The surface covered by this antibody Fv lies on an ATP-cone domain-containing protein from Candidatus Saccharibacteria. It combines helical faces, bearing both charged and nonpolar side chains, with neighboring loops. All structures and binding outcomes here come from computation, and none has been measured in an experiment.

Target sequence: MNFVIKSNGVTEAYDSYKLEKSLIEAFRITKSPAGQAEHSTKYVLAEFQKWVQDKPEITSSDISRQVGKILGNIDPSTAYIFKNFKSII

Starting design: VH: EVQLQQSGAELVRAGSSVKMSCKASGYTFTNHYMNWVKQRPGQGLEWIGYIYNDNGNTKYNEKFKGKTTLTVDKSSSTAYMQLRSLTSEDSAVYFCARANIFVPPLLMDYWGQGTTLTVSS VL: DISMTQGTSSLSARLGDRVTISCRASQDIRFALNWYQQKPDGTVSLLIYYIDNLQSGVPSRFSGSGSGTDYSLTISTLEQEDIATYFCQQGLSLPATFGGGTKLEIK

This is the structural model for those sequences.
């Protein structure tokens, strides 16, 4: 299901399922064990919930950047792969 | 700061309809779903469905399809739930609860105080 | 539908006790497990999300654990204000479903 977000008068498509799939795919590329990938995905999404919970408006670029930053704090190699995907969300 | 203020208690006759409200403040209404949850006296919680506050798209628990209509008014940051063809089985407390669209899987981070519905025969 | 089971519907403990409330899912729900607290006045609030993340303002005596199908909520040192009913909830797939609740009482 595609969602619509707005920032500074700009309407953007957003797909939270694509975000999670992009995280999992990045871990697959760096050959992380499935259990570790799942644990790290939980951590990233939980930290993102804390960050996004009180934000007024954000863009898809803001989401990608913040998620990538959180991921980079625990797995820099996977964060690099994640940030270089053509489409994350 | 986040607040969900629900409309007051309702006493209605069986066979009629009722519409209750949930007014949101303290956050960007259109970045969220509004969920609705039913609790019968002395019982657990049942998820009714949600509405995406930006475009009005809904998902219903199959159990509540045909009974329930969810709507929103974006200009007043208010979500509504209408229940039709009321019976005693609809007597319950009904909660609204928000969920952020950006974060899977689903969680309901702030809840309204509940609206008590009593259906008389 | 994914069903959620809380095996204990009512639990009595003394102030200061360590209390554990269990929750089981009918299938693997990954980390999509949340806990809610319902106070005696009927108000409901999020307590823990994604197994073990405390919602803002929740005291550190609350903790969560589990994986797969088995999950727990623990109160390390029971306090008077913890009198409530506790519900687990899965958010992995729709319909979202709740456990039957565990009513916690002080004896």
């Amino acid at each position: 299901m595609n969602f619509v977000i707005k920032s500074n008068g700009v309407t953007e498509a957003y797909d939270s399922y694509k975000l999670e799939k992009s995280l999992i795919e990045a871990f697959r590329i760096t050959k992380s064990p499935a259990g570790q990938a799942e644990h790290s995905t939980k951590y990233v999404l939980a930290e993102f919930q804390k960050w996004v919970q009180d934000k007024p408006e954000i863009t898809s670029s803001d989401i990608s950047r913040q998620v990538g930053k959180i991921l980079g704090n625990i797995d820099p190699s996977t964060a690099y792969i994640f940030k270089n995907f053509k489409s994350i969300i | 700061e986040v607040q969900l203020q629900q409309s007051g208690a309702e006493l209605v006759r069986a066979g009629s309809s009722v519409k209750m409200s949930c007014k949101a403040s303290g956050y960007t209404f259109t970045n969220h779903y509004m969920n609705w949850v039913k609790q019968r006296p002395g019982q657990g919680l049942e998820w009714i469905g949600y509405i995406y506050n930006d475009n009005g798209n809904t998902k219903y628990n199959e159990k509540f399809k045909g009974k329930t209509t969810l709507t929103v008014d974006k200009s007043s940051s208010t979500a509504y739930m209408q229940l039709r063809s009321l019976t005693s089985e609809d007597s319950a407390v009904y909660f609204c609860a928000r969920a952020n669209i950006f974060v899977p899987p689903l969680l309901m981070d702030y809840w309204g105080q509940g609206t008590t519905l009593t259906v008389s025969s | 539908d994914i069903s959620m089971t809380q095996g204990t519907s009512s639990l009595s403990a003394r102030l200061g006790d360590r209390v554990t409330i269990s929750c089981r899912a009918s299938q693997d729900i990954r980390f999509a497990l949340n806990w809610y607290q319902q106070k005696p006045d009927g108000t409901v609030s999020l307590l823990i999300y994604y197994i073990d993340n405390l919602q803002s303002g929740v005291p550190s005596r609350f903790s969560g654990s589990g994986s797969g199908t088995d999950y727990s909520l623990t109160i390390s040192t029971l306090e008077q204000e913890d009198i409530a009913t506790y519900f687990c909830q899965q958010g992995l797939s729709l319909p979202a479903t709740f456990g039957g609740g565990t009513k916690l009482e002080i004896k």

Numbering runs sequentially along each chain, and binder residues are marked heavy or light. At the outset, heavy CDR3 sits among the target's Y14, F48, V52 and I63, while the light chain covers the helical stretch from E38 to Q49. Each design is compared with the parent sequence, the best one so far.

## Design 1: heavy 102 and 103

Heavy F102->L with heavy V103->N may render the binder less potent than the parent sequence, by prediction. In the parent, these CDR3 residues fill a nonpolar patch: heavy F102 contacts target I5, Y14, F48, V52, I58 and I63, and heavy V103 meets F48 and Q49. The variant has no reliable pose. A smaller side chain beside a polar one probably covers this patch poorly.

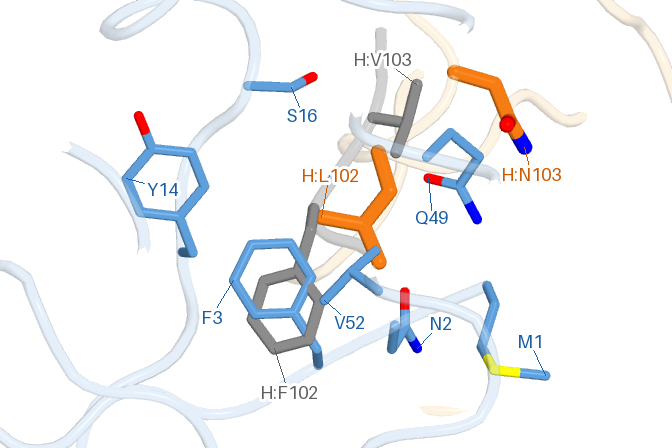
Heavy F102->L and V103->N, with old side chains gray, new ones orange, and target residues including Y14, Q49 and V52 blue. The close-ups each come from a single predicted structure, whose polar contacts are dashed; some don't hold up in repeat predictions, and the text doesn't count them.

## Design 2: heavy 104 and light 49

If you make heavy P104->L and light Y49->R, predicted binding goes down. Heavy P104 rests against target S16, while light Y49, a framework residue, lies on target A46 and Q49 and hydrogen bonds to the A46 backbone. The variant cannot be placed with confidence. Loss of the flat ring or of proline's restraint on the loop could be responsible.

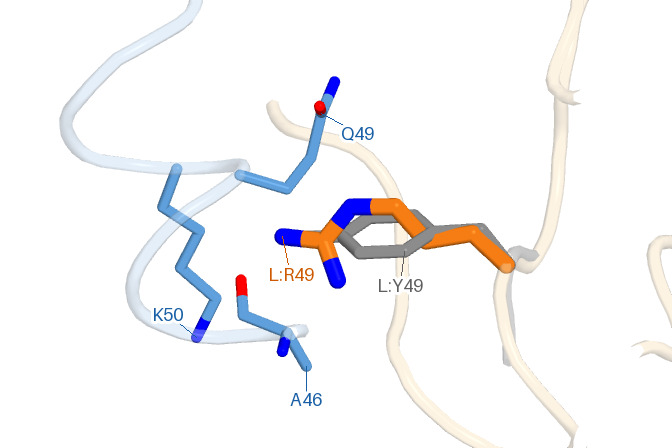
Light Y49->R, overlaid on the parent pose near target A46, Q49 and K50.

## Design 3: heavy 98 and 101

The computed verdict on heavy R98->K with heavy I101->H is reduced binding. In the parent CDR3, heavy R98 hydrogen bonds to the backbone of target Q53, and heavy I101 touches target F3. The new binding geometry is uncertain. Lysine keeps the charge but has less reach, and histidine is more polar than isoleucine, so either may contribute.

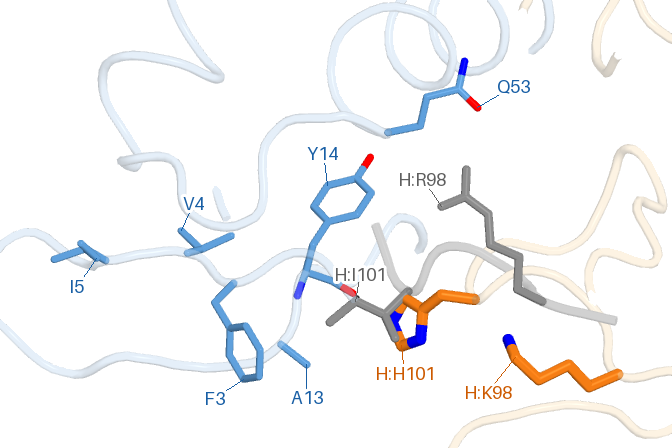
Heavy R98->K and I101->H beside target F3, Y14 and Q53.

## Design 4: heavy 52 and 102

Here the replacements are heavy Y52->V and heavy F102->S, and the prediction is a loss. Heavy Y52, in CDR2, lies against target F3 and hydrogen bonds to the V4 backbone, while heavy F102 occupies the nonpolar patch. No dependable pose emerges. Removing two rings plausibly leaves too little surface in contact.

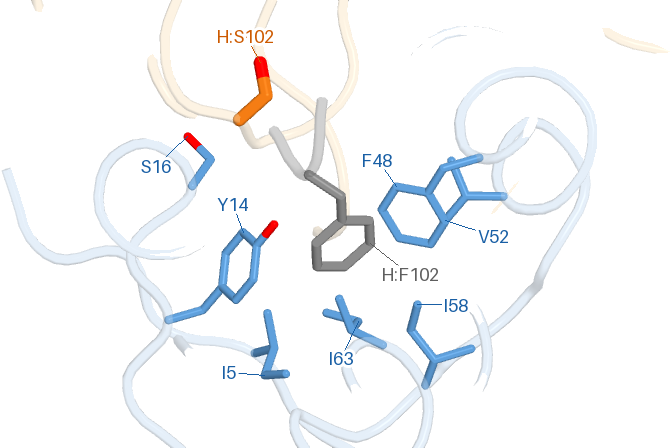
Heavy F102->S, overlaid on the parent pose among target Y14, F48, V52 and I63.

## Design 5: light 50

With light Y50->F introduced, predicted affinity falls. This CDR2 tyrosine covers target L45 and A46, and the replacement removes only its hydroxyl. The variant's placement is uncertain, and the contacts do not explain why, since that hydroxyl has no evident partner.

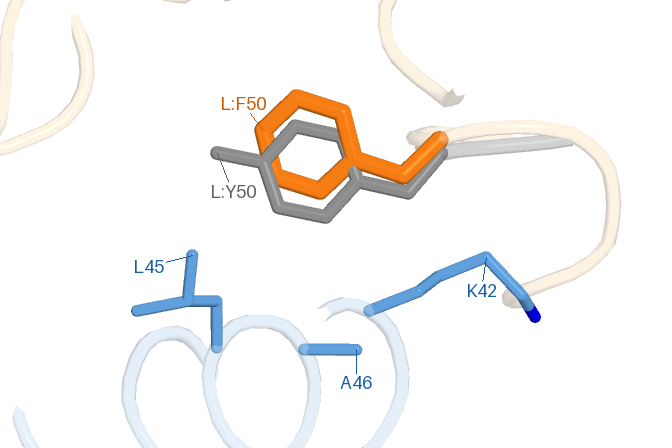
Light Y50->F, overlaid on the parent pose near target K42, L45 and A46.

## Design 6: light 32 and 50

The variant carrying light A32->K and light Y50->F is predicted to be a greatly improved binder. Light A32, in CDR1, has no stable contact, whereas the lysine reaches target E20 and forms a salt bridge. Light F50 keeps the contacts with target L45 and A46 and adds K42. Elsewhere, heavy Y33 and P104 gain target S16 and Y17, respectively, while heavy Y33 and Y52 leave F3.

This design differs from design 5 only by the lysine, so the new charge pair is the likely source of the gain. Both replacements enter the parent sequence.

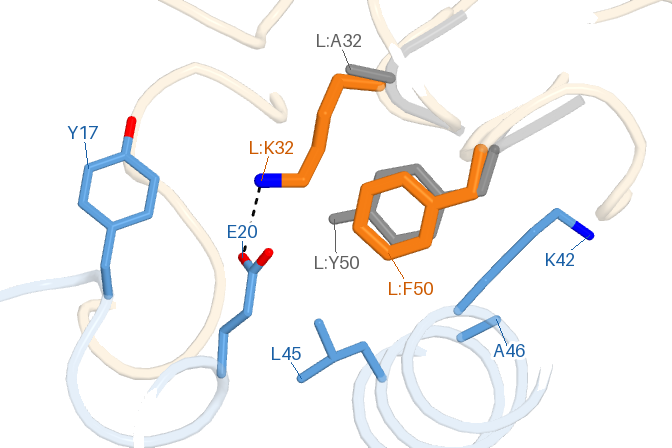
Light A32->K and Y50->F with target E20, K42, L45 and A46.

## Design 7: heavy 107 and light 51

Heavy L107->Y with light I51->R is expected to leave the binder far less potent than its new parent. Heavy L107 touches target Q49, and light I51 touches target K42. The variant finds no convincing pose. Arginine may be repelled by that lysine, and tyrosine may crowd the end of heavy CDR3, but the effects cannot be separated.

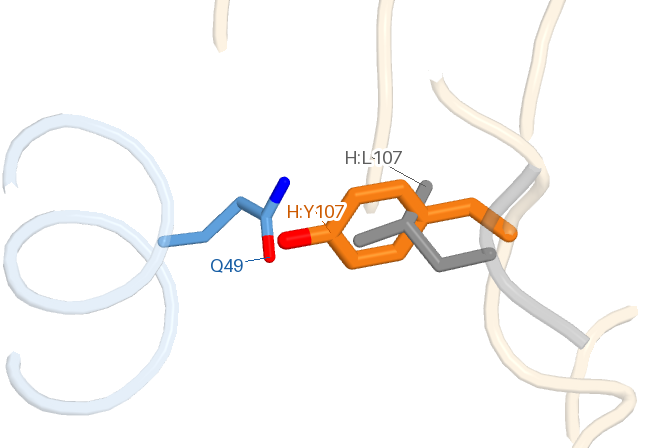
Heavy L107->Y, overlaid on the parent pose beside target Q49.

## Design 8: heavy 55 and light 31

If you make heavy N55->T and light F31->W, modelled binding goes up. Heavy position 55, in CDR2, moves from no stable contact to grazing target N2 and F3. Light W31 retains the phenylalanine's contacts with target E38, K42 and L45, extends to E20, and hydrogen bonds to E38. An indole, broad and bearing an NH donor, suits this partly acidic surface, although neither replacement is tested alone. Both are carried forward.

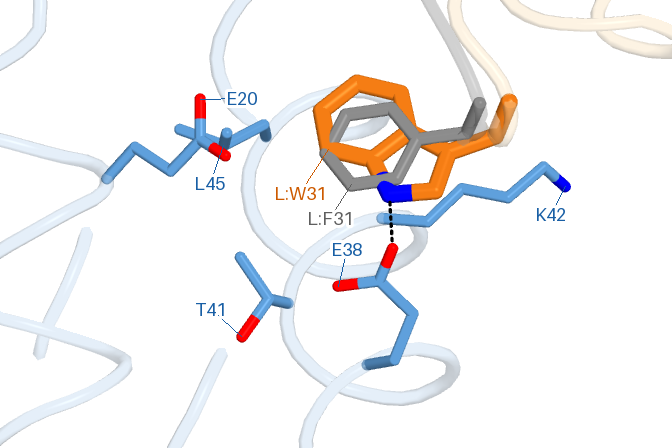
Light F31->W against target E20, E38, K42 and L45.

## Design 9: light 32 and 50

The predicted verdict on light K32->Y with light F50->Y is reduced binding. Light Y32 touches target Y17 and hydrogen bonds to E20, but the salt bridge is gone. Light Y50 covers target L45 and A46 as before, while light W31 loses L45 and its hydrogen bond to E38. A neutral donor may be a poor substitute for the charge.

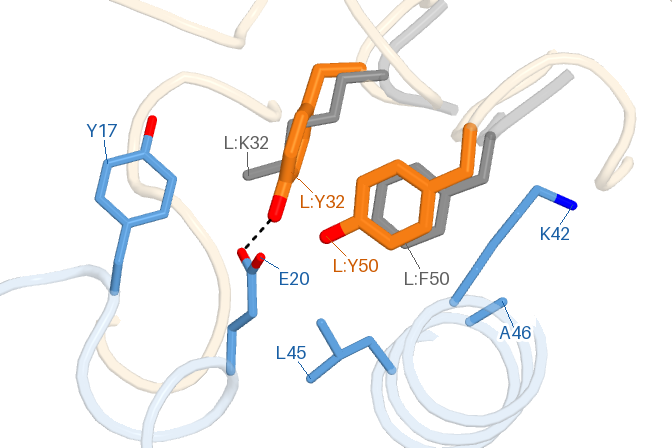
Light K32->Y and F50->Y near target Y17, E20, L45 and A46.

## Design 10: heavy 98

The replacement is heavy R98->Y, and the computed result is a large loss. The hydrogen bond to the target Q53 backbone disappears, tyrosine makes no lasting contact, and the binder adopts a different pose. Together with design 3, this suggests that arginine at the base of CDR3 helps set the binding orientation.

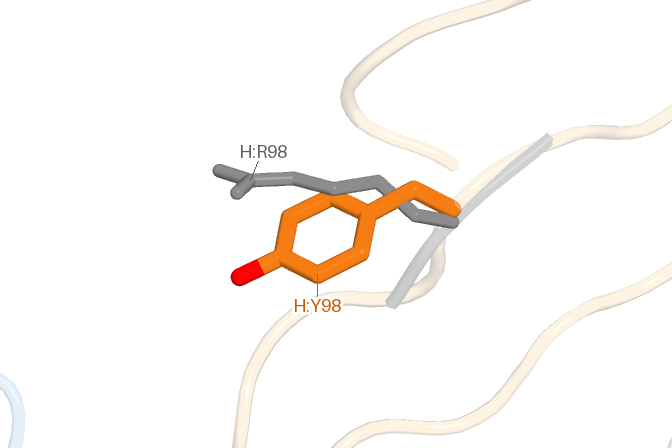
Heavy R98->Y, with the parent overlaid on the new pose and no target residue near enough to show.

## Design 11: heavy 104

With heavy P104->D introduced, predicted affinity rises. Proline lies against target Y17, which aspartate only brushes. Three hydrogen bonds also vanish: heavy N100 to target Q49, the heavy I101 backbone to target Y14, and light W31 to target E38. The contacts therefore do not account for the gain. The replacement joins the parent sequence.

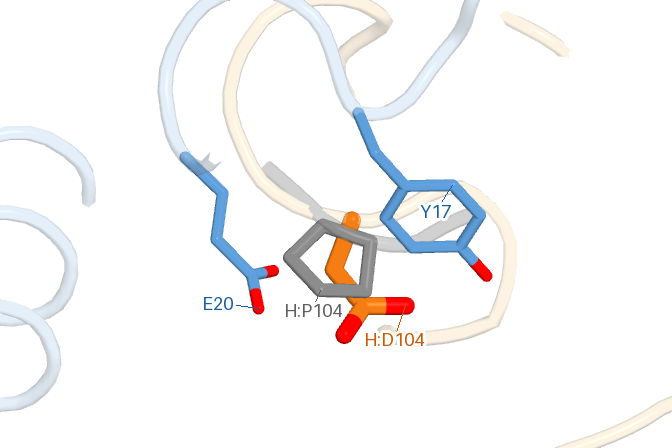
Heavy P104->D near target Y17 and E20.

## Design 12: light 32

The light K32->I variant is modelled as an impaired binder. Isoleucine cannot pair with target E20 and makes no consistent contact. The pose shifts, separating heavy Y33 from target S16, heavy P105 from Y17, and light W31 from E20. This single replacement supports the inference that the salt bridge also steadies nearby packing.

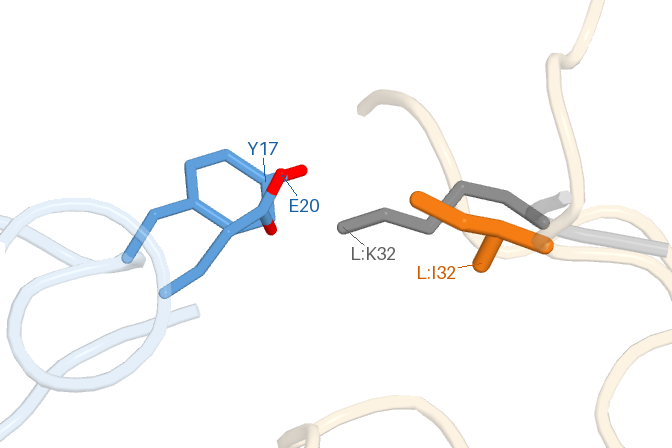
Light K32->I near target Y17 and E20.

## Design 13: heavy 52 and light 49

Heavy Y52->F with light Y49->E is predicted to render the binder much less potent. In the parent, heavy Y52 now rests on target Y14, and light Y49 still covers A46 and Q49 and bonds to the A46 backbone. No trustworthy pose results. Exchanging a ring for a carboxylate is the more drastic change, but the lost heavy-chain hydroxyl may matter too.

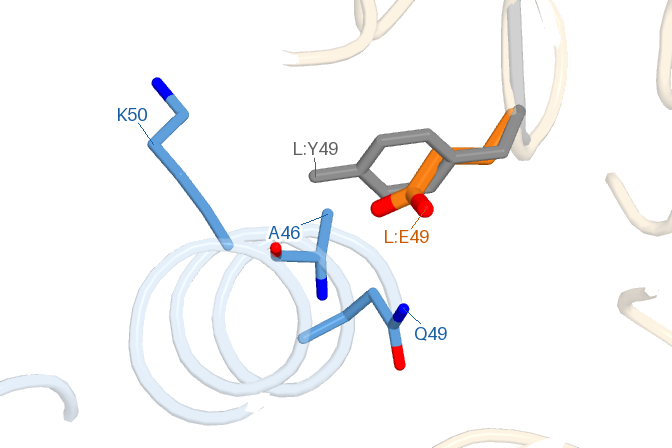
Light Y49->E, overlaid on the parent pose near target A46, Q49 and K50.

## Design 14: heavy 100 and 107

If you make heavy N100->I and heavy L107->F, expected binding drops sharply. Heavy N100 only skims target Q49 and V52, whereas isoleucine settles against V52 and Q53. Heavy F107 keeps the Q49 contact, and heavy Y110 gains a hydrogen bond to target D54. These added contacts leave the loss unexplained, although both designs with a ring at heavy 107 fare badly.

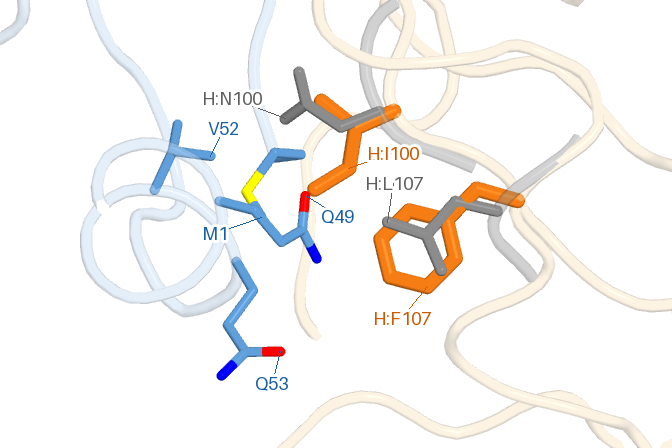
Heavy N100->I and L107->F beside target Q49, V52 and Q53.

## Design 15: heavy 28 and 102

The computed verdict on heavy T28->V with heavy F102->Y is essentially unchanged binding. In CDR1, valine gives up threonine's hydrogen bonds to the target P56 backbone and touches E57 instead. Heavy Y102 contacts target I63 and I89, just as phenylalanine does. Both changes seem tolerated, unless their effects cancel. The parent sequence is retained.

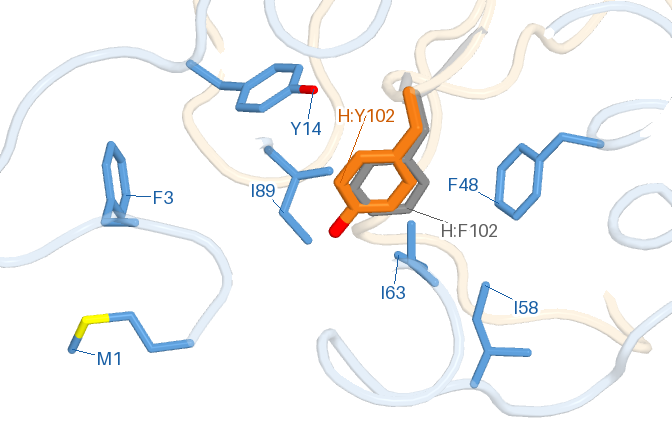
Heavy F102->Y among target residues including F48, I63 and I89.

## Design 16: heavy 31 and light 31

The replacements are heavy N31->V and light W31->T, and the prediction is a large loss. Heavy N31 has only glancing contact with target N2 and I58, but light W31 spans E20, E38, T41 and K42. The variant's pose is unresolved. Threonine cannot cover that area, making it the likelier cause, though it is not tested separately.

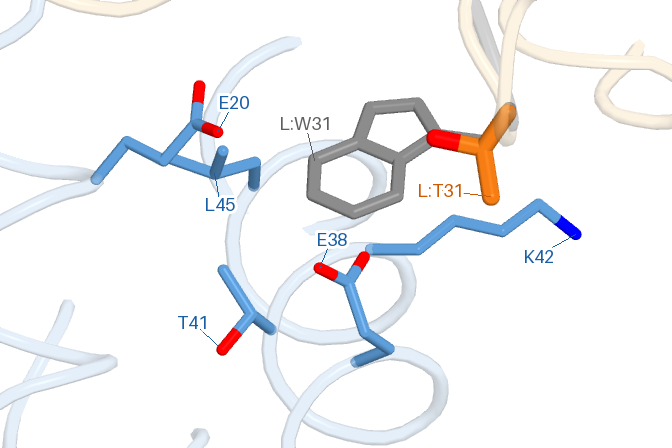
Light W31->T, overlaid on the parent pose near target E20, E38, T41 and K42.

## Design 17: heavy 104 and light 50

With heavy D104->Y and light F50->Y introduced, predicted affinity falls steeply. Where aspartate only brushes target Y17, heavy Y104 contacts S16, Y17 and L45 and hydrogen bonds to E20. Light Y50 keeps target A46 but trades L45 for K42. The pose shifts: heavy N31 and F102 gain contacts, while heavy T28, Y33 and Y52 lose theirs with target P56, S16 and Y14, respectively. The bulk at heavy 104 may displace the binder.

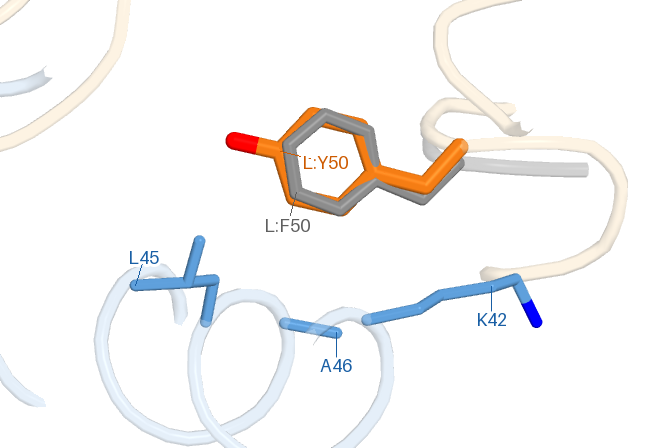
Light F50->Y beside target K42, L45 and A46.

## What the target asks of a binder

The best sequence is design 11, which carries heavy N55->T and P104->D and light F31->W, A32->K and Y50->F. It has a confidently modelled interface and is predicted to bind far better than the starting design.

Final sequence: VH: EVQLQQSGAELVRAGSSVKMSCKASGYTFTNHYMNWVKQRPGQGLEWIGYIYNDTGNTKYNEKFKGKTTLTVDKSSSTAYMQLRSLTSEDSAVYFCARANIFVDPLLMDYWGQGTTLTVSS VL: DISMTQGTSSLSARLGDRVTISCRASQDIRWKLNWYQQKPDGTVSLLIYFIDNLQSGVPSRFSGSGSGTDYSLTISTLEQEDIATYFCQQGLSLPATFGGGTKLEIK

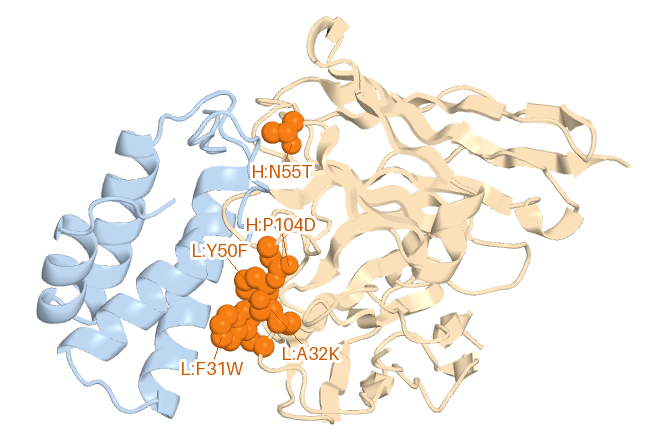
The final complex, with the target pale blue, the binder pale orange, and side chains that differ from the start as orange spheres.

The predictions favor complementary charges on the light chain: lysine at light 32 for target E20, alongside light R30 for E20 and E38 and light D52 for K42. They also favor rings along the target helix, with tryptophan at light 31, tyrosine at light 49 and, in the presence of light K32, phenylalanine at light 50.

On the heavy chain, they favor arginine at 98 for the target Q53 backbone, an aromatic residue at 102 against I63 and I89, and retention of valine at 103 against F48 and Q49. Aspartate is the preferred residue among those tried at heavy 104, for reasons the contacts leave open.

The clearest changes to avoid are removing the charge at light 32 and replacing heavy R98. Evidence from paired replacements also argues against shrinking light 31 or heavy 102, charging light 49, placing arginine at light 51 beside target K42, and putting rings at heavy 104 or 107. On this surface, additional contacts do not by themselves bring better predicted binding.